# Notes on a nanobody for the DhaM helices

The target is DhaM, the phosphoryl donor subunit of dihydroxyacetone kinase, from *Macrococcus armenti*. The chain studied may be only one domain of it. DhaM helps relay the phosphate used to phosphorylate dihydroxyacetone.

Target sequence: MEILIVSHSEDVAKGTKVLLEQMAKDVVVKTTGGINGEIGTSIDDIIEMFDSVEGEAICFYDIGSSKMNIEMALEMNDYSNIHIAHYPVLEGAFLASVESILGKNTDEIFESLAQNFKEKIK

The binder is a nanobody, a single antibody domain that reaches its target mainly through three loops, CDR1 to CDR3. Its residues are numbered sequentially along the chain shown.

Starting nanobody: QVKLEESGGGLVQAGGSLRLSCAASGRWDAIFNVGWFRQTPGKERELVAAIEVSNGRPHYADSVKGRFTISRDNAKSTVYLQMNSLKPEDTAVYYCAAKTEEYDGFYWGPGTQVTVSS

The site on the target is mostly helical. One helix offers Ser65, Lys67, Met68, Asn69, Glu71, Met72, Glu75 and Met76; another contributes Ile43, Asp44 and Ile47. Loop residues Ile35, Thr41 and Ser42 lie at the edge. Oily methionines and isoleucines thus sit among polar and charged groups, and a binder has to satisfy both.

In the starting model, the binder's Phe32, Phe37, Leu47, Ala50 and Phe106 supplied apolar contacts. Its Asn33, Glu52 and His59 made hydrogen bonds, while Lys99 and Asp104 formed salt bridges with target Glu71 and Lys67. Every structure and every outcome here was computed; nothing was measured at the bench. Each round tested one or more mutations on the incumbent, the best design up to that point.

## Round 1: glutamine in place of Phe32

This CDR1 mutation was predicted to be strongly deleterious, and the incumbent stayed. Phe32 had packed against target Ser65, Met68 and Asn69. With glutamine there, the model found no reliable placement for the binder. Glutamine is polar and lacks the aromatic ring, but the contacts alone do not show why the cost was so large.

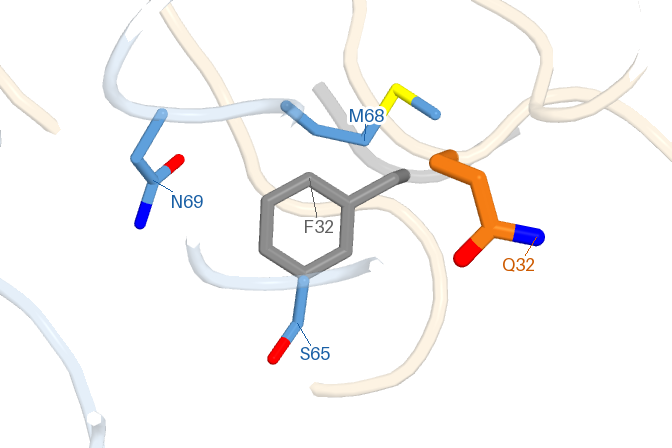
Close-up of glutamine in place of Phe32, with the old side chain in gray, the new one in orange and target residues Ser65, Met68 and Asn69 in blue. The close-ups each come from a single predicted structure, whose polar contacts are dashed; the text goes by what most predictions agree on, which may be fewer bonds.

## Round 2: leucine in place of Val34, asparagine in place of Phe106

The pair ranked far worse than the incumbent, which was kept. Val34, in CDR1, had only grazed target Met72, whereas Phe106, in CDR3, had packed on Met72 and Glu75. The variant's pose could not be trusted. Swapping an aromatic ring for a small polar group beside a methionine probably hurt, though the two mutations were not separated.

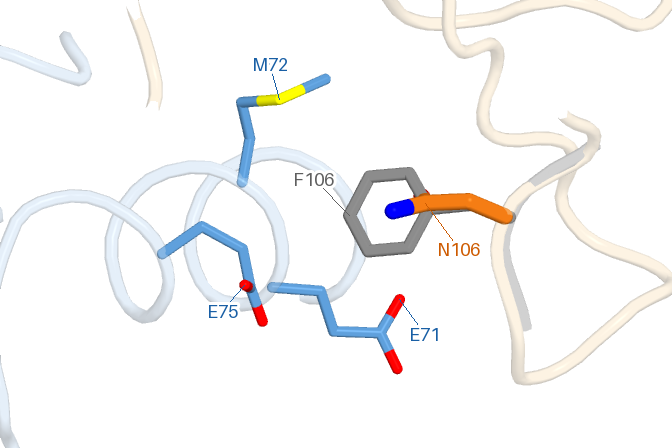
Close-up of asparagine in place of Phe106, laid onto the earlier design's pose, near target Glu71, Met72 and Glu75.

## Round 3: lysine in place of Arg57

This single CDR2 mutation was expected to hurt binding badly, so the incumbent held. Arg57 had packed on target Ile35, at the loop edge of the site. Lysine left the model without a dependable pose. Both side chains are positively charged, so charge alone cannot be what mattered; the shape of arginine's end group may be.

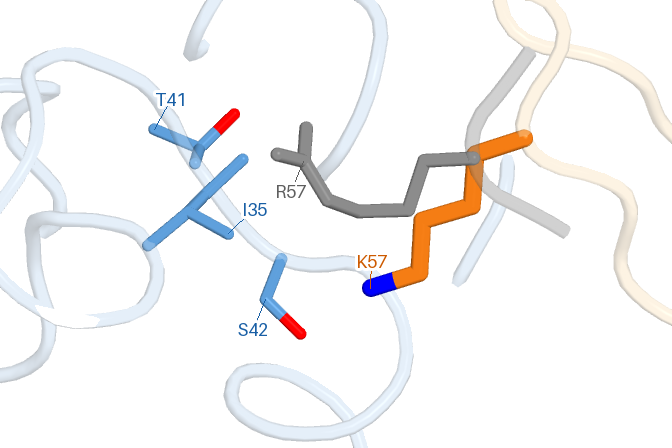
Close-up of lysine in place of Arg57, near target Ile35, Thr41 and Ser42.

## Round 4: proline in place of Ala50, glutamine in place of Lys99

Together these mutations came out ahead in the prediction, and both were carried forward. In CDR2, Ala50 had touched target Met72; Pro50 packed on Met72 and Met76. In CDR3, Lys99 had paired with target Glu71 and packed on Met68. Gln99 gave up that salt bridge, but its side chain hydrogen-bonded to the backbone of Met68 and packed on Met68 and Met72.

There were losses too: Asn33's bond to the Met68 backbone, Glu52's bond to Asn69 and Phe37's packing on Met72. Added contact with the methionines may have outweighed them, but the two mutations cannot be credited separately.

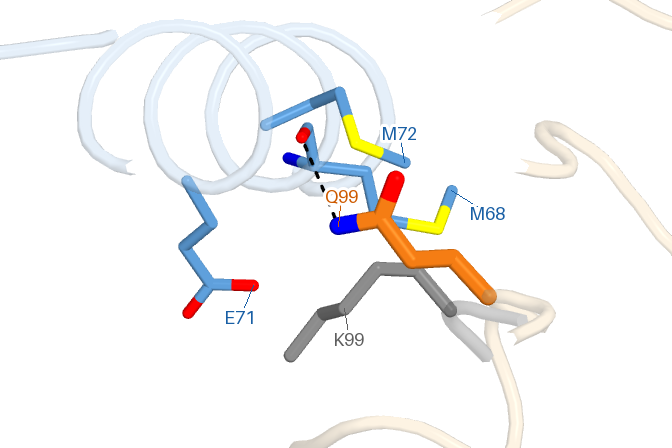
Close-up of glutamine in place of Lys99, near target Met68, Glu71 and Met72.

## Round 5: serine in place of Asn33, arginine in place of His59

This pair was predicted to diminish binding greatly, and the incumbent remained. Asn33, in CDR1, had hydrogen-bonded to target Asn69. His59, in CDR2, had bonded to Asp44 and packed on Asp44, Ile47 and Met76. No convincing placement emerged for the variant. Arginine's positive charge might have been thought to suit Asp44, so the contacts do not explain the result.

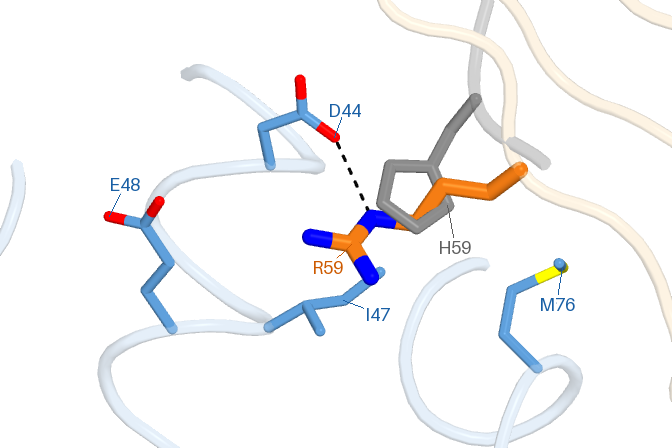
Close-up of arginine in place of His59, near target Asp44, Ile47, Glu48 and Met76.

## Round 6: methionine in place of Phe32

Methionine fell far behind phenylalanine in the prediction, and the incumbent was unchanged. Phe32 still packed on target Ser65, Met68 and Asn69, and the variant's pose was too uncertain to read. Methionine is also apolar, so greasiness alone did not preserve the predicted binding.

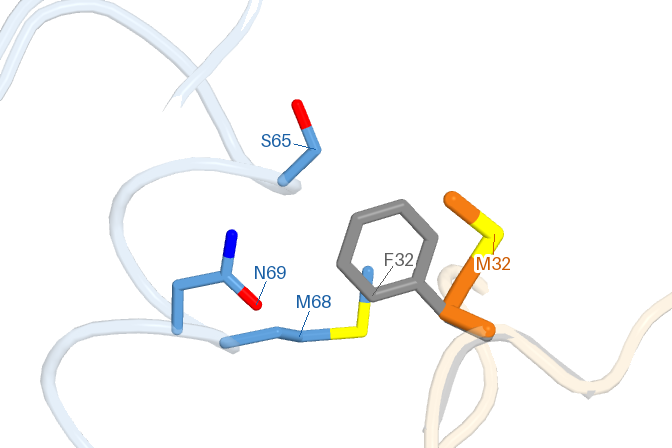
Close-up of methionine in place of Phe32, laid onto the earlier design's pose, near target Ser65, Met68 and Asn69.

## Round 7: tyrosine in place of Pro50, leucine in place of Arg57, tryptophan in place of Phe106

The trio ranked far worse, leaving the incumbent in place. Pro50 had packed on target Met72 and Met76, Arg57 on Ile35, and Phe106 on Met72 and Glu75. The model gave no trustworthy pose with all three replaced. Tyrosine and tryptophan are bulkier than the residues they replaced and may not have fitted, but the blame cannot be divided.

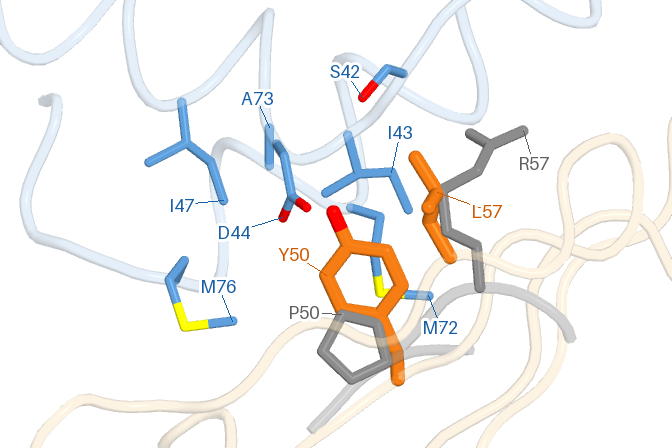
Close-up of tyrosine in place of Pro50 and leucine in place of Arg57, laid onto the earlier design's pose, near target Ser42, Ile43, Asp44, Ile47, Met72, Ala73 and Met76.

## Round 8: arginine in place of Asn33, asparagine in place of Gln99, glycine in place of Phe106

These three mutations were expected to hurt severely, and the incumbent stood. They replaced Asn33, bonded to target Asn69; Gln99, which bonded to the Met68 backbone and packed on Met68 and Met72; and Phe106, packed on Met72 and Glu75. The variant did not settle into a credible pose. Glycine has no side chain to cover a methionine, one likely contributor among three.

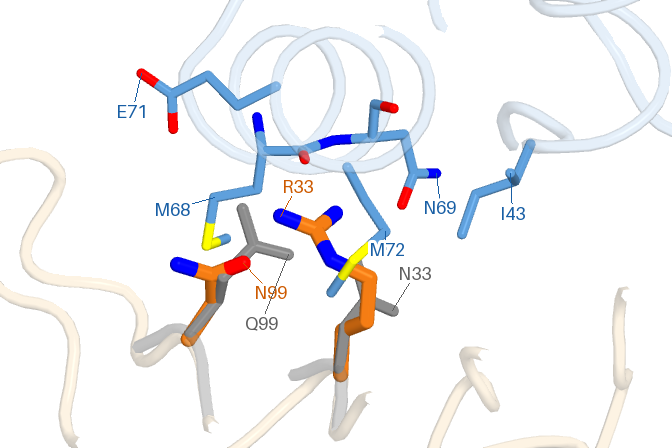
Close-up of arginine in place of Asn33 and asparagine in place of Gln99, laid onto the earlier design's pose, near target Ile43, Met68, Asn69, Glu71 and Met72.

## Round 9: threonine in place of Pro58

This CDR2 mutation was predicted to be beneficial, and Thr58 joined the incumbent. Neither Pro58 nor Thr58 did more than brush target Asp44. Changes appeared elsewhere: Phe37 packed on Met72 again, and Glu52's side chain hydrogen-bonded to the backbone of Ile43, while Phe32 lost its contact with Asn69. Any benefit was therefore probably indirect, and the direct contacts do not account for it.

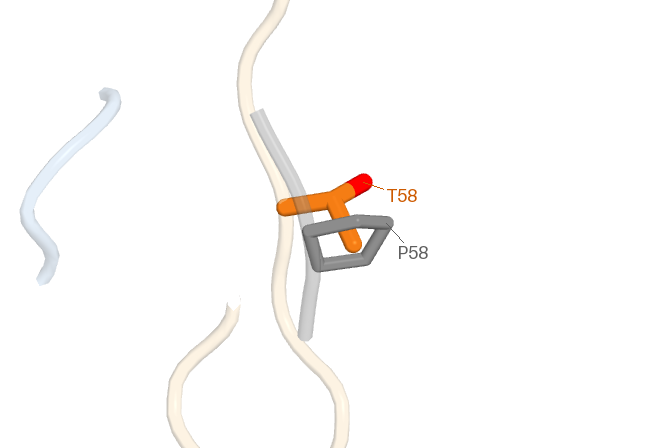
Close-up of threonine in place of Pro58, with no target residue near enough to be drawn.

## Round 10: alanine in place of Pro50, aspartate in place of Glu101

The pair ranked far worse, and the incumbent was retained. This time the variant had a readable pose. Pro50 had packed on target Ile43 and Met72; Ala50 kept only Met72. At position 101, in CDR3, both acids merely skimmed Met68. Gln99 gained a bond to Glu71, but Glu52 lost its bond to the Ile43 backbone. Alanine's smaller apolar surface fits the lost contact, though so large a drop is not fully explained.

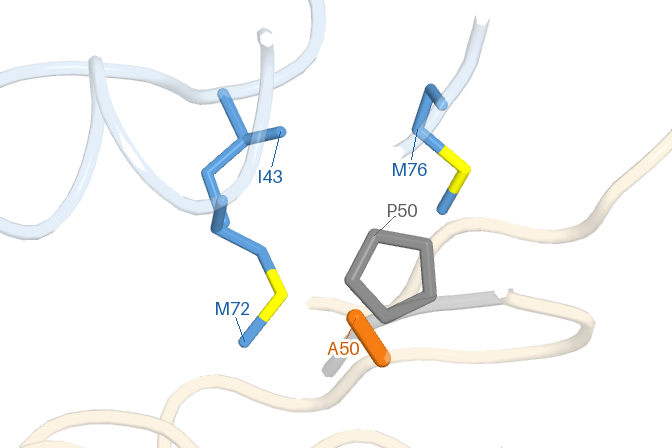
Close-up of alanine in place of Pro50, near target Ile43, Met72 and Met76.

## Round 11: aspartate in place of Asn33, lysine in place of Arg57

This combination was predicted to be strongly deleterious, so nothing was carried forward. Asn33 had bonded to target Asn69 and Arg57 had packed on Ile35. The variant's placement was unreliable. Aspartate brings a negative charge where a neutral amide had served, but lysine had already fared badly alone at position 57, so aspartate's share is unknown.

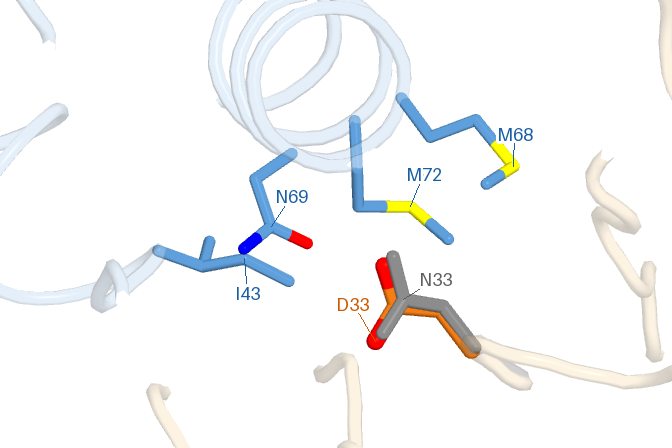
Close-up of aspartate in place of Asn33, laid onto the earlier design's pose, near target Ile43, Met68, Asn69 and Met72.

## Round 12: valine in place of Pro50, tyrosine in place of Asp104

The two mutations came out far behind, and the incumbent held its place. Pro50 had packed on target Ile43 and Met72. Asp104, in CDR3, had formed a salt bridge with Lys67 while lying near the like-charged Glu71. The model offered no firm pose for the variant. Tyrosine cannot replace a negative charge opposite lysine, which may have contributed.

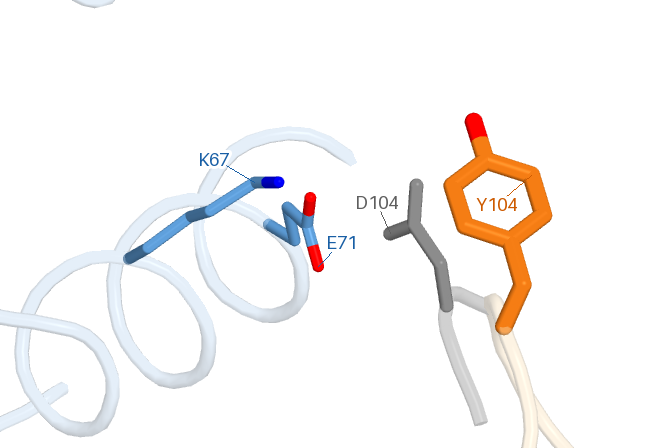
Close-up of tyrosine in place of Asp104, laid onto the earlier design's pose, near target Lys67 and Glu71.

## Round 13: proline in place of Asn33, methionine in place of Pro50

This pair was expected to diminish binding by a wide margin, and the incumbent survived. Asn33 had bonded to target Asn69; Pro50 had packed on Ile43 and Met72. No pose could be relied on afterwards. Proline's side chain cannot form asparagine's hydrogen bond, a plausible part of the loss.

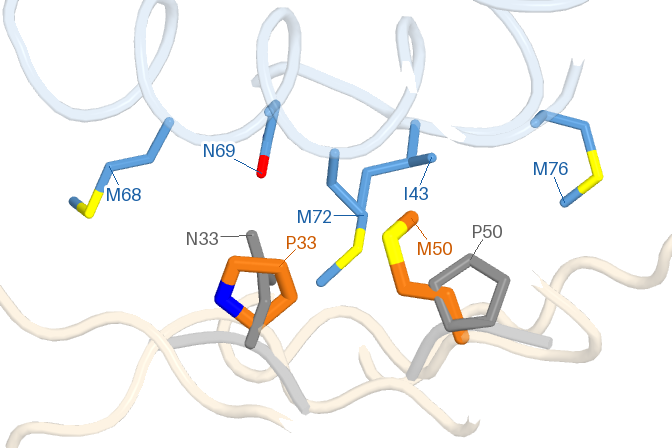
Close-up of methionine in place of Pro50 and proline in place of Asn33, laid onto the earlier design's pose, near target Ile43, Met68, Asn69, Met72 and Met76.

## Round 14: tyrosine in place of Glu52, tryptophan in place of Arg57, valine in place of His59

The three CDR2 mutations ranked far worse, and the incumbent was kept. Glu52 had bonded to the backbone of target Ile43 and packed on that residue, Arg57 had packed on Ile35, and His59 had bonded to Asp44 while packing on Asp44, Ile47 and Met76. The variant's position was left unresolved. Valine cannot hydrogen-bond through its side chain to Asp44, but no single mutation can be blamed.

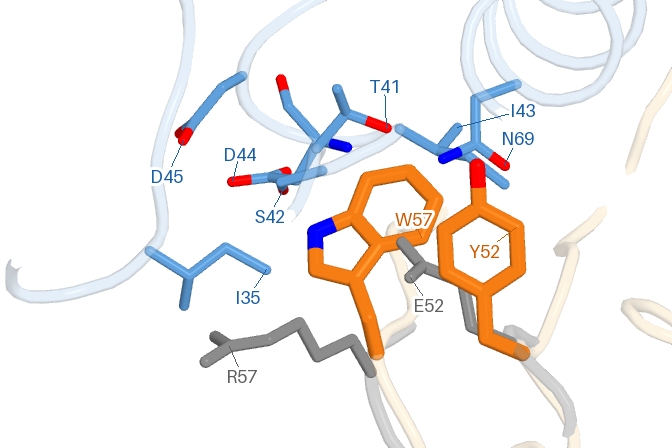
Close-up of tyrosine in place of Glu52 and tryptophan in place of Arg57, laid onto the earlier design's pose, near target Ile35, Thr41, Ser42, Ile43, Asp44, Asp45 and Asn69.

## Round 15: tyrosine in place of Phe32, leucine in place of Val34, glutamate in place of Phe106

This trio was predicted to hurt binding heavily, and the incumbent stayed. Phe32 had packed on target Ser65 and Met68, Val34 had lightly touched Met72, and Phe106 had packed on Met72 and Glu75. The model could not place the variant with confidence. Glutamate would put a negative charge near Glu75, a likely but unisolated penalty.

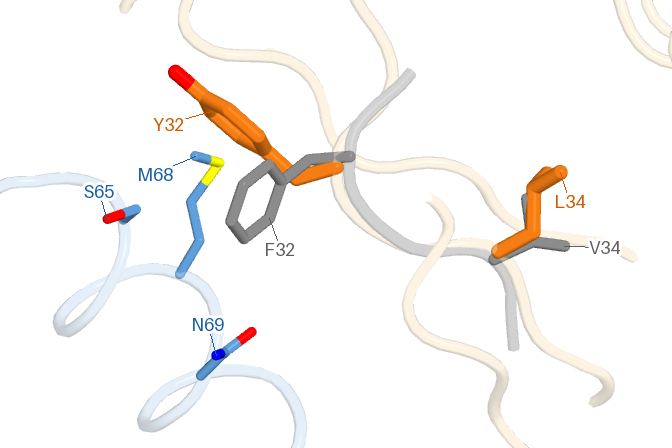
Close-up of tyrosine in place of Phe32 and leucine in place of Val34, laid onto the earlier design's pose, near target Ser65, Met68 and Asn69.

## Round 16: glutamine in place of Phe32, alanine in place of Asn55, isoleucine in place of Thr100

This trio ranked better, and all three mutations were carried forward. Phe32 had packed on target Ser65 and Met68. Gln32 kept that packing, and its side chain hydrogen-bonded to the Ser65 backbone and to Asn69. In CDR2, position 55 had no steady target contact before or after; in CDR3, position 100 only skimmed Met68 both times. Asp104 also no longer sat close to Glu71.

Glutamine's polarity suits the new bonds, yet the same substitution had failed alone in the starting design. The changed background or the companion mutations may matter; this round cannot say which.

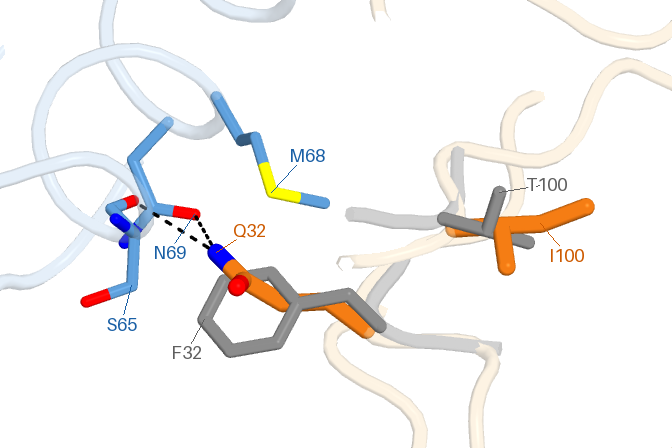
Close-up of glutamine in place of Phe32 and isoleucine in place of Thr100, near target Ser65, Met68 and Asn69.

## Round 17: threonine in place of Arg57, serine in place of Gly105

The pair came out far behind in the prediction, and the incumbent remained. Arg57 now made only light contact with target Ile35, Thr41 and Ser42, and Gly105, in CDR3, had no steady contact. The variant lacked a dependable pose. Threonine is shorter and uncharged, but such faint contacts hardly explain so large a loss.

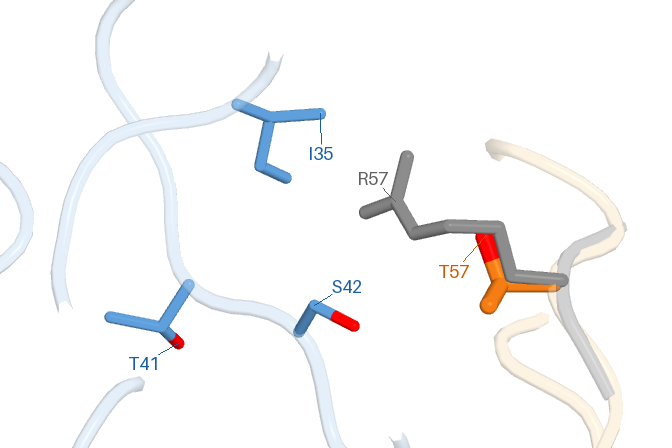
Close-up of threonine in place of Arg57, laid onto the earlier design's pose, near target Ile35, Thr41 and Ser42.

## Round 18: leucine in place of Glu52, asparagine in place of Thr58, isoleucine in place of Gln99

These mutations were expected to be highly damaging, and none was kept. Glu52 had bonded to the backbone of target Ile43, and Gln99 to that of Met68 while packing on Met68 and Met72. Thr58 had no steady contact. No believable pose was found. Leucine and isoleucine cannot make those side-chain hydrogen bonds, a reasonable explanation that remains untested singly.

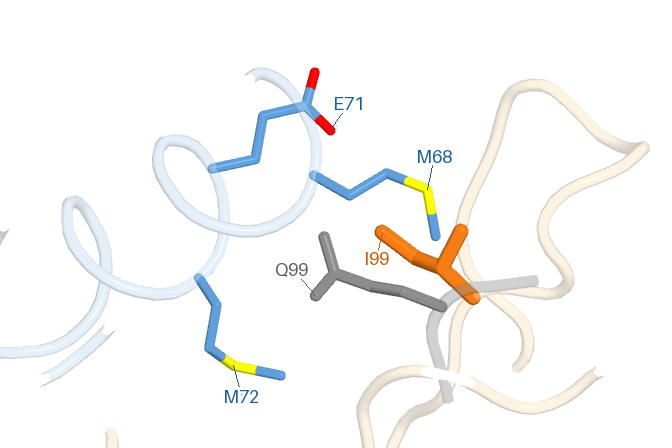
Close-up of isoleucine in place of Gln99, laid onto the earlier design's pose, near target Met68, Glu71 and Met72.

## Round 19: leucine in place of Phe106

Leucine alone ranked far worse than phenylalanine, and the incumbent was unchanged. Phe106 had packed on target Met72 and Glu75. In the variant's model the binder sat differently, with Leu106 against target Phe94 instead. Leucine is apolar but not aromatic, so the ring may help hold the original arrangement.

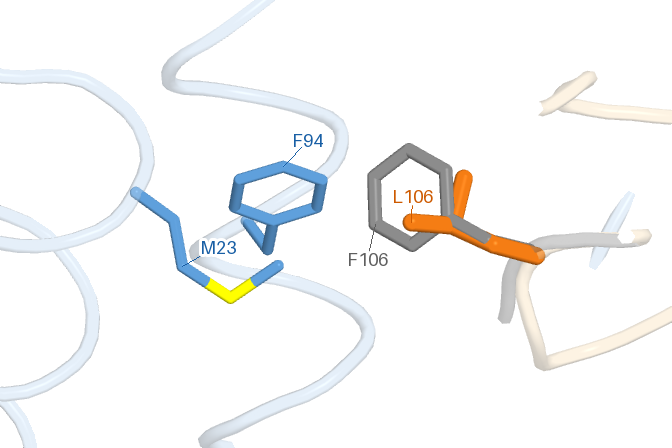
Close-up of leucine in place of Phe106, with the old binder laid onto the new pose, near target Met23 and Phe94.

## The best design

The overall best was the incumbent from Round 16, carrying Gln32, Pro50, Ala55, Thr58, Gln99 and Ile100. It was predicted to bind far better than the starting nanobody, with a confidently modelled interface.

Final sequence: QVKLEESGGGLVQAGGSLRLSCAASGRWDAIQNVGWFRQTPGKERELVAPIEVSAGRTHYADSVKGRFTISRDNAKSTVYLQMNSLKPEDTAVYYCAAQIEEYDGFYWGPGTQVTVSS

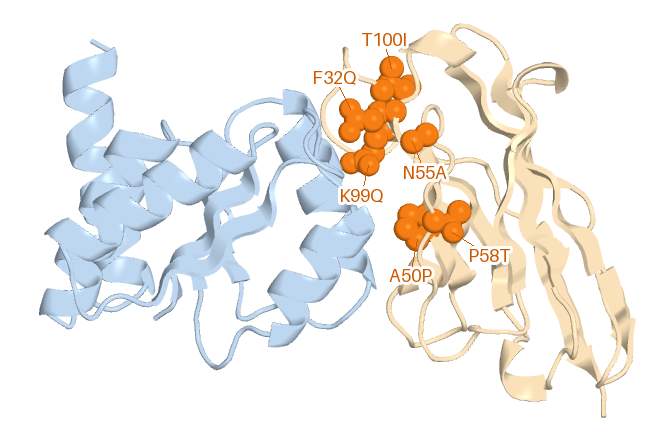
The whole final complex, with the target in pale blue, the binder in pale orange and the side chains that differ from the start shown as orange spheres.

## What this target wants from a binder

The predictions favor apolar cover over target Met72 and its neighbors, framed by well-placed polar groups. Phe106 is the clearest anchor: leucine failed alone, and asparagine, tryptophan, glycine and glutamate failed in combinations. An aromatic ring of phenylalanine's size looks best there. Phe37 and Leu47 also packed on this patch but were never varied. At position 50, proline was favored; tyrosine, alanine, valine and methionine all lost, though always with partners.

Around that core, the predictions favor side chains that hydrogen-bond: Asn33 to Asn69, Glu52 to the Ile43 backbone, His59 to Asp44 and Gln99 to the Met68 backbone. Replacements at these positions fell far behind, but only in combinations, so each lesson is provisional. Asp104 opposite Lys67 calls for a negative charge on similarly limited evidence.

Arg57 deserves respect despite its light contacts, since even lysine failed alone. Position 32 depends on context: glutamine lost in the starting design but was part of a winning trio later. The sensible course is to keep the Met72 anchor and its polar frame, avoid charge or missing bulk at position 106, and retest promising mutations singly and in the current background.